# A minibinder against the N-terminal helix of a CdiA toxin domain

The binder covered the N-terminal tip and adjoining helix of a *Fusobacterium* CdiA toxin EC869-like domain-containing protein, a surface where hydrophobic side chains lie among lysines. Structures and binding outcomes alike came from computation, not experiment.

Target sequence: MFNGFLDKAKSKITGKPVAQVQLERIGIKSEVKDIGLKVDGTTKTGLDIDEALDNNLGRTFKTYDNYDKPTKTATSVKSVDMTSKTYTDGSGLSSKLNDDLKAIKDFTEYKLKKVKLENKDIENRILKIVINNEPLNKSQMENLKKVVEHATENGIKVEAVILK

Starting binder, 86 residues: SIEAEFREVISVMKQLERLSRRTGEVELRYRVVRERGRYYLRLYLLRDPDEPGEVAEGEYAGYIAFIYRFTRREARLFRRLLREAQ

Here is the predicted structure of the unmutated complex.
Amino acid sequence: MFNGFLDKAKSKITGKPVAQVQLERIGIKSEVKDIGLKVDGTTKTGLDIDEALDNNLGRTFKTYDNYDKPTKTATSVKSVDMTSKTYTDGSGLSSKLNDDLKAIKDFTEYKLKKVKLENKDIENRILKIVINNEPLNKSQMENLKKVVEHATENGIKVEAVILK
Amino acid sequence: SIEAEFREVISVMKQLERLSRRTGEVELRYRVVRERGRYYLRLYLLRDPDEPGEVAEGEYAGYIAFIYRFTRREARLFRRLLREAQ
Repeated sequence: MFNGFLDKAKSKITGKPVAQVQLERIGIKSEVKDIGLKVDGTTKTGLDIDEALDNNLGRTFKTYDNYDKPTKTATSVKSVDMTSKTYTDGSGLSSKLNDDLKAIKDFTEYKLKKVKLENKDIENRILKIVINNEPLNKSQMENLKKVVEHATENGIKVEAVILK
Repeated sequence: SIEAEFREVISVMKQLERLSRRTGEVELRYRVVRERGRYYLRLYLLRDPDEPGEVAEGEYAGYIAFIYRFTRREARLFRRLLREAQ
């Protein structure tokens, strides 16, 4: 009941976007970035976002888009257009993101050209969602909470980037 | 628990009051009102640049309006917690 008020009030108090306050409430660590791009649901924009985030695995690398060797952290980056009808109501959002979690869970190894990544090289597994700066509705929050619970059961962290 | 939720709401209300005093841009107003034997919490944020507008009914121009209908027990609890926080 009070979450709508609390989210907006905390946004005013902290200066954080409402979406960031909402994500933090359900355990999703997030950051706000201004990269001159917005999520629009297209493959081209998703690739442009990957480049803007300095993802270092090739465009056709399976499952993961970034590997940080010092922390042994592999990150799968997924752009999500929260204004899409599929992601506004129902279970479409959780269904899509659970598919992404399954890919991480099922990953064993992959080699693309001179880059090879195996499970033994990975100590931290992240699903990072990239969204526009808009408040999340109740259905989206419920979907994301379930995704976080599922991710945790499988040793995967869910994080977010909010595009300014 | 409902008590934990009320404590958080009151804490945030106080933080908004401090913000309003510091900046002057957002002013919290609230009322616990009794209508037809039931108690309600109404919350308003006045002078909010993100939601400018007029209140169609009631005492305050501006937004946000949040309305919570208390049970009898909840109303007593909320009033007690408000007193403790002052």

The binder's first helix lay against target F2, L6, A9 and I13, and its strands met the target around F5. Acidic binder residues paired with target K8, K10 and K12. Each trial was compared with the best design so far, called the reference.

## Trial 1: L41Y and F66R

L41Y with F66R was predicted to destabilize the complex. Binder L41 had grazed target F2, and tyrosine found no steady contact. Arginine gave up F66's packing on target F5 and put a positive charge near target K8, a plausible source of repulsion.

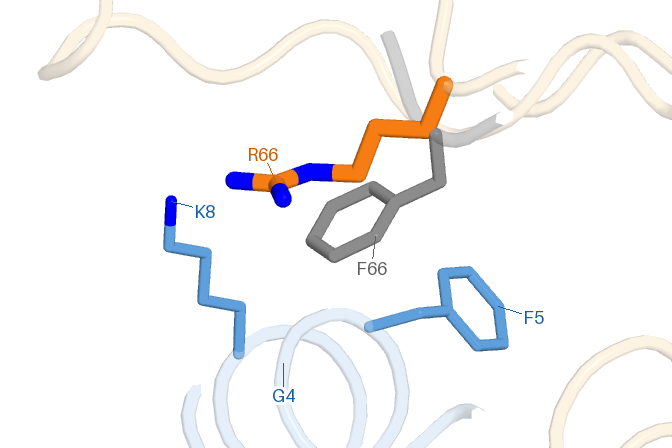
F66R beside target G4, F5 and K8, with the old side chain gray, the new one orange and the target's residues blue. Only one of the repeated predictions is pictured each time, with dashes for its possible hydrogen bonds; a bond that most other predictions lack is treated as absent in the text.

## Trial 2: E8M and L41K

E8M with L41K seemed to hurt predicted binding badly. Binder E8 had packed against target L6 and formed a salt bridge with K10, which methionine cannot do. The variant had no reliable pose, so its contacts could not be read.

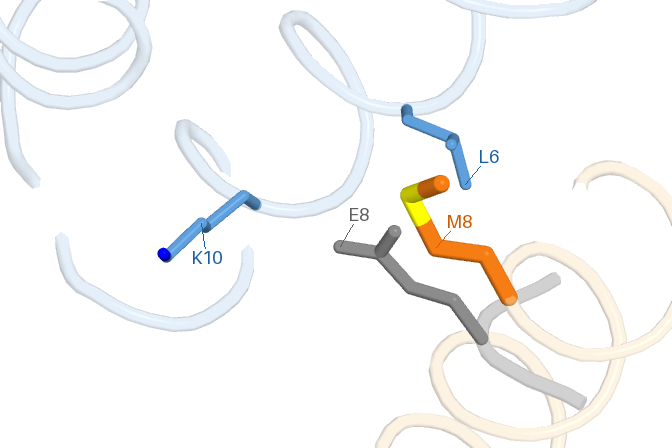
E8M with target L6 and K10.

## Trial 3: V9L and L16M

With V9L and L16M, predicted affinity improved, and the variant became the reference. Binder position 9 kept target F2 and traded L6 for F5, perhaps because leucine reaches farther than valine. Methionine at 16 retained target A9 and I13 and added K12. Either mutation could have supplied the gain.

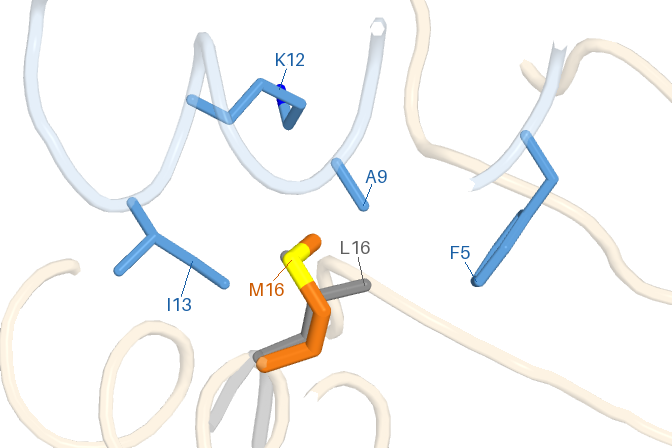
L16M among target F5, A9, K12 and I13.

## Trial 4: E8Y, Q15I and L43I

E8Y, Q15I and L43I together strongly destabilized the modelled complex. Tyrosine packed against target L6 and K10 but replaced the K10 salt bridge with a hydrogen bond. Binder positions 15 and 43 still met target I13 and F5, respectively. Lost charge pairing or a poor fit of the branched isoleucines may have been responsible.

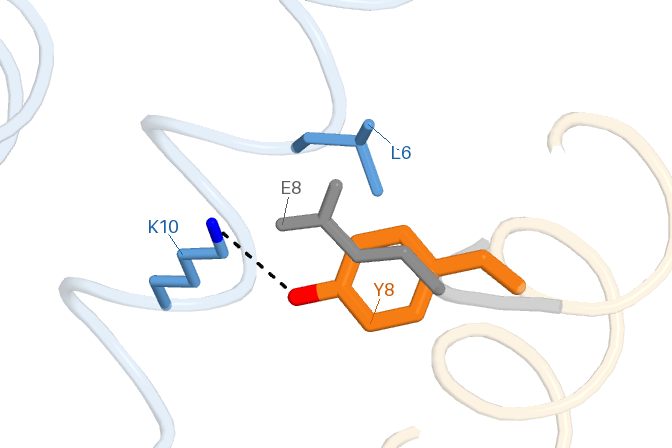
E8Y alongside target L6 and K10.

## Trial 5: E8N, L46Q and E51D

E8N, L46Q and E51D appeared very damaging to predicted binding, and no dependable pose emerged. Asparagine removed the charge facing target K10, and aspartate shortened the side chain paired with target K8. Binder L46 had bonded to target K12 through its backbone, so the effect of glutamine was unclear.

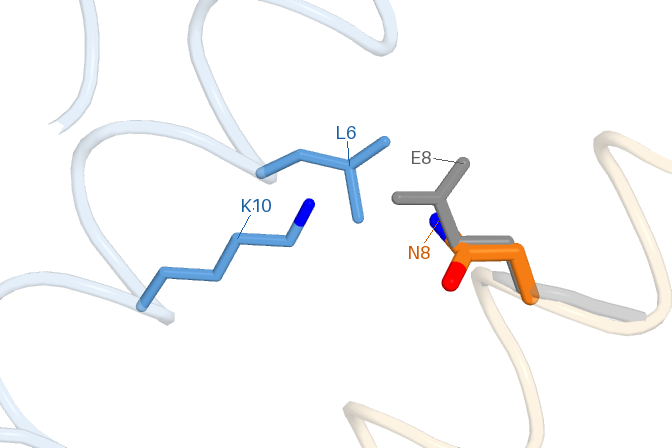
E8N, laid onto the earlier design's pose, with target L6 and K10.

## Trial 6: Q15I and L43V

For Q15I with L43V, predicted affinity fell steeply. The new side chains still met target I13 and F5, respectively, but binder L45 lost F5, and contacts shifted toward the target's tip. With binder E8 intact here, the result suggested that trial 4 had suffered from more than its lost salt bridge.

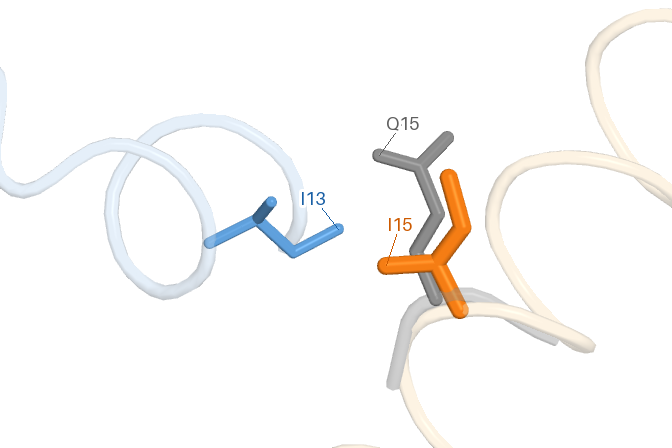
Q15I next to target I13.

## Trial 7: L19W and L43F

L19W with L43F was predicted to destabilize the complex severely. The binder leucines had rested on target K12 and F5, respectively. The larger rings may have crowded the interface, though the pose was too uncertain to tell.

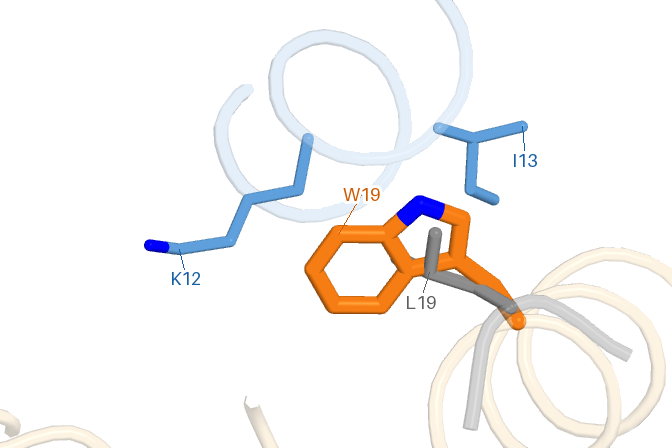
L19W near target K12 and I13.

## Trial 8: F6L, L45M and F66H

F6L, L45M and F66H looked very harmful to predicted binding and left the pose unresolved. Binder F6 had covered target F2, L45 had met target F5, K8 and A9, and F66 had lain on target G4, F5 and K8. Smaller, more flexible or more polar replacements may have loosened this hydrophobic seat.

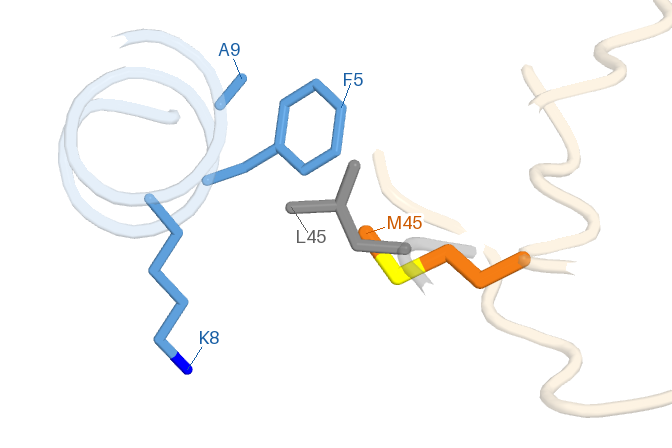
L45M with target F5, K8 and A9.

## Trial 9: L19M and L43W

With L19M and L43W, predicted affinity dropped sharply, and no credible pose was found. Methionine was a mild replacement beside target K12, so the bulk of tryptophan against target F5 was the likelier culprit.

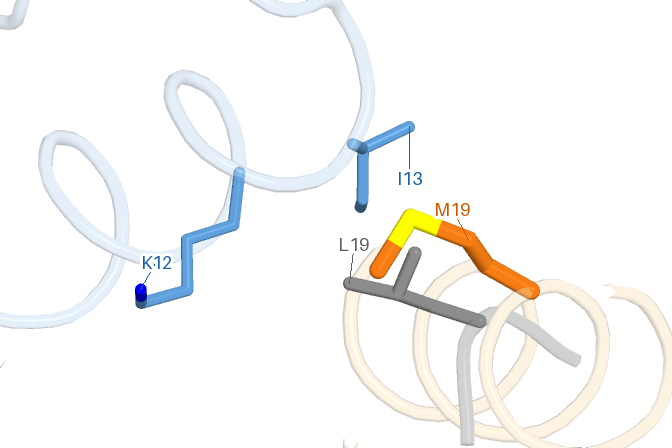
L19M beside target K12 and I13.

## Trial 10: L19F and E27V

L19F with E27V destabilized the modelled complex. Binder position 19 moved its packing from target K12 to I13, while binder Q15 lost I13, as though displaced by the ring. Valine gave up E27's salt bridge to target K12, although binder E51 formed one instead.

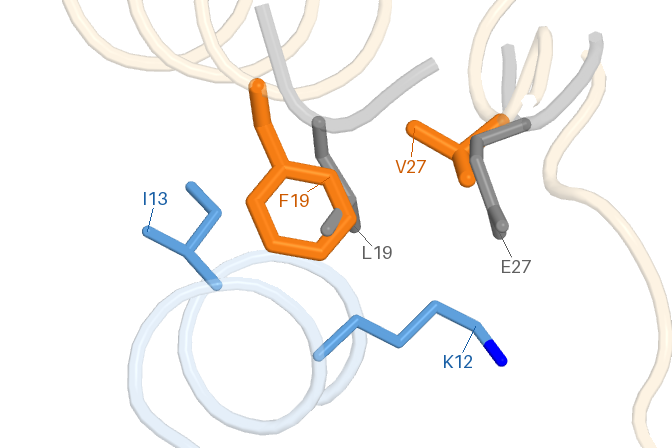
L19F and E27V with target K12 and I13.

## Trial 11: E8M and L43M

E8M with L43M seemed to cost much of the predicted binding. It removed the charge paired with target K10 and put a more flexible side chain where leucine had met target F5. No trustworthy pose was available to separate the two effects.

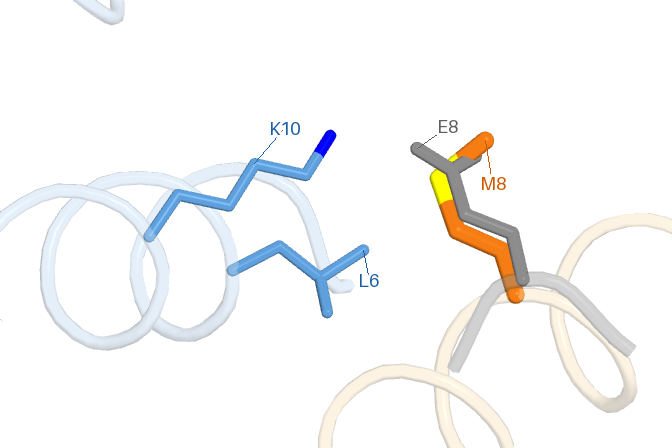
E8M near target L6 and K10.

## Trial 12: L9F and L43F

For L9F with L43F, predicted affinity declined steeply. Both rings met target F2 and F5, and binder F9 also reached target L6. However, binder L45 lost target F5, F66 lost target G4, and D48 lost its salt bridge to target K12. The added bulk probably disturbed the neighbouring fit.

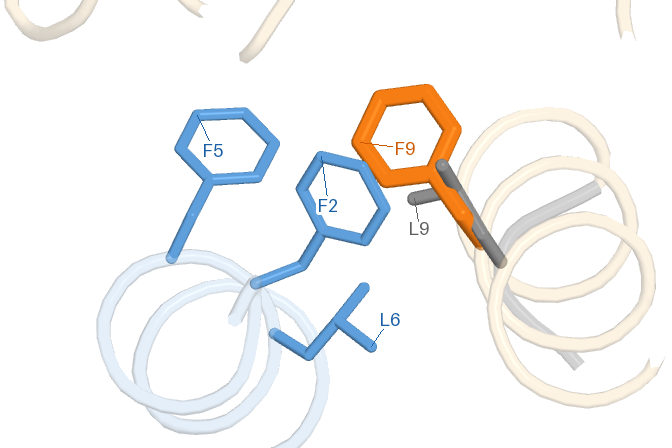
L9F against target F2, F5 and L6.

## Trial 13: M16L, E27I and F70L

M16L, E27I and F70L were predicted to stabilize the complex, and this variant became the reference. The restored leucine at 16 kept target A9 and I13 but released K12. I27 merely brushed target K12, where glutamate had made a salt bridge, and L70 grazed target M1, where phenylalanine had no steady contact.

Elsewhere, binder E5 gained a hydrogen bond to the target M1 backbone and packing on F2, and binder E8 regained target L6. The benefit may therefore have been indirect, and no single mutation could be credited.

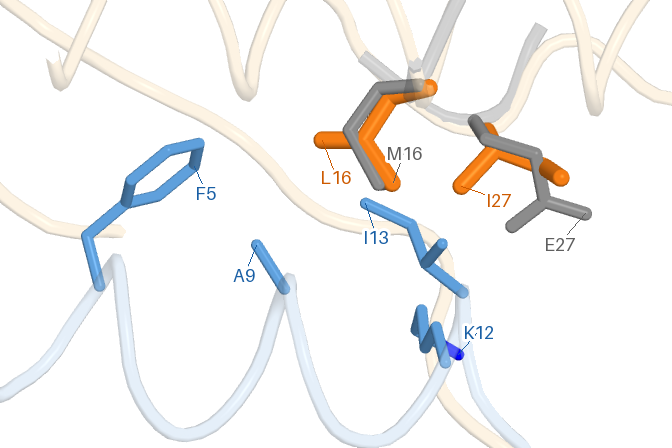
M16L and E27I with target F5, A9, K12 and I13.

## Trial 14: L19P and L45A

L19P with L45A appeared to weaken predicted binding greatly. Binder L45 had spanned target F5, K8, A9 and K12, whereas alanine only skimmed F5, probably leaving a cavity. Proline lost L19's light contact with target K12 and I13 and may have distorted the binder helix. The salt bridge from binder D48 to target K8 also disappeared.

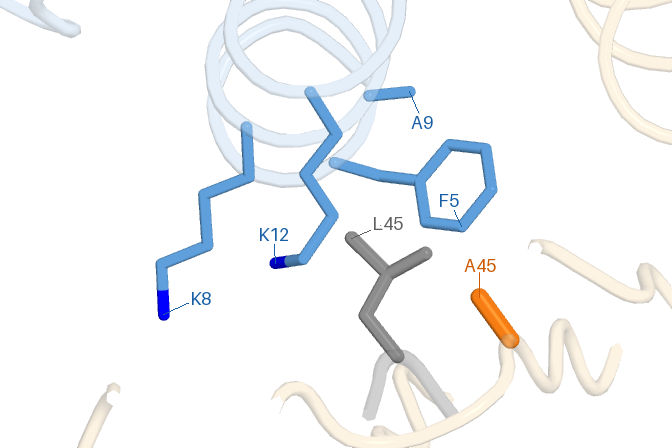
L45A facing target F5, K8, A9 and K12.

## Trial 15: F66Y and Y68S

With F66Y and Y68S, predicted affinity held about steady, and the reference stayed. Tyrosine at 66 kept target G4 and F5 but lost K8. Serine retained only target F2, surrendering Y68's packing on M1 and F5 and its hydrogen bond to the F5 backbone. New packing by binder L19 on target K12 and binder L41 on target F2 may have compensated.

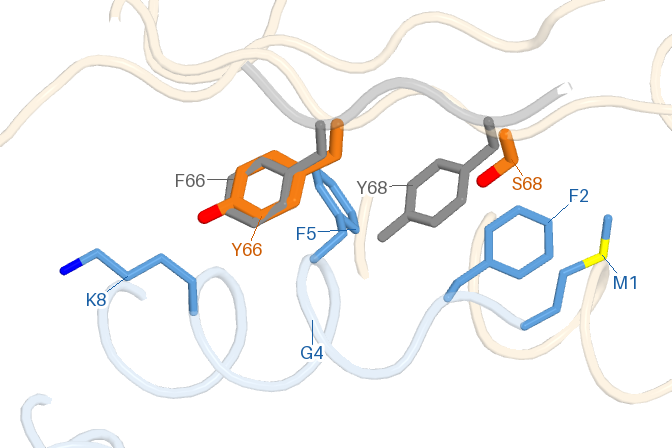
F66Y and Y68S with target M1, F2, G4, F5 and K8.

## Trial 16: M13L, L16F and R47Q

M13L, L16F and R47Q greatly destabilized the modelled complex. Binder position 13 still met target F5, phenylalanine added target K12 to A9 and I13, and glutamine lost R47's faint touch on target K12. Binder D48 lost its salt bridge to target K8, but the contacts hardly explained so large a drop.

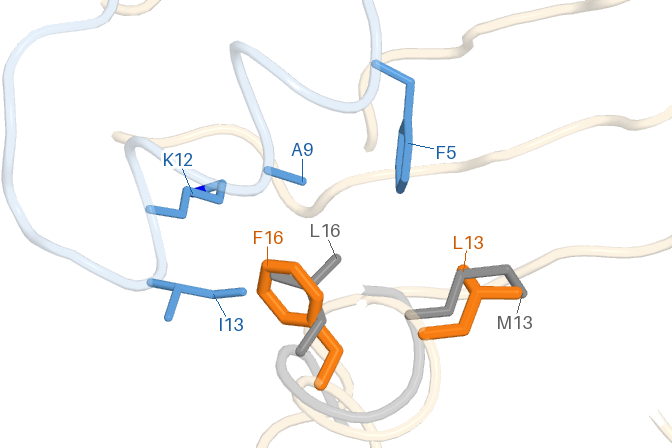
L16F and M13L among target F5, A9, K12 and I13.

## Trial 17: L16E and L19Q

L16E with L19Q seemed to hurt predicted binding severely. Glutamate kept target I13 but lost A9, and glutamine only brushed I13. Binder D48 again parted from target K8. Despite the nearby lysines, a charge was probably ill suited to this hydrophobic patch.

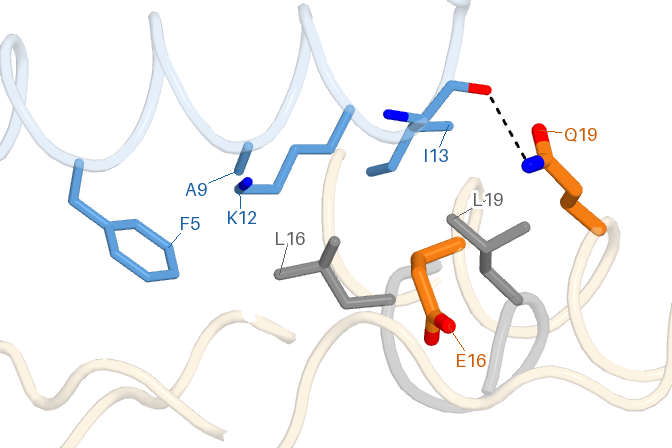
L16E and L19Q with target F5, A9, K12 and I13.

## The final design

The best design came from trial 13 and differed from the start by V9L, E27I and F70L. It had a confidently modelled interface and was predicted to bind far better than the starting binder.

Final sequence: SIEAEFRELISVMKQLERLSRRTGEVILRYRVVRERGRYYLRLYLLRDPDEPGEVAEGEYAGYIAFIYRLTRREARLFRRLLREAQ

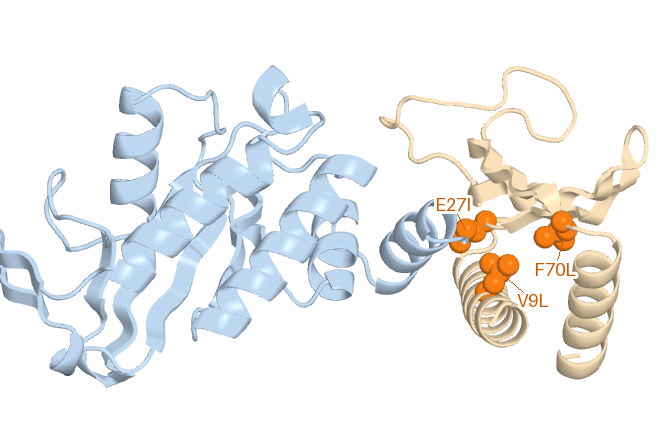
The whole final complex, target pale blue and binder pale orange, with side chains that differ from the start as orange spheres.

## What this target wants from a binder

The predictions favored close hydrophobic packing around target F2 and F5. Binder F6 and L9 covered F2, while L9, M13, L28, L43, L45 and F66 surrounded F5. Every variant that replaced L43 or L45 fared far worse, though always alongside other mutations. An aromatic ring suited binder position 66, whereas Y68 could be exchanged, at least together with F66Y.

Farther along the helix, the predictions favored binder V12 against target L6, leucine or methionine at binder position 16 over target A9 and I13, and retention of binder Q15 and L19. They also favored acids facing the lysines: binder E8 for target K10, D48 for target K8 and K12, and E51 for target K8. The acid at binder position 27 was dispensable.

The changes to avoid, on these predictions, were larger rings at binder positions 9, 16, 19 and 43, a charge at 16 or 66, a very small side chain at 45, and loss of the acid at 8. Because mutations always came in groups, each preference remained an inference.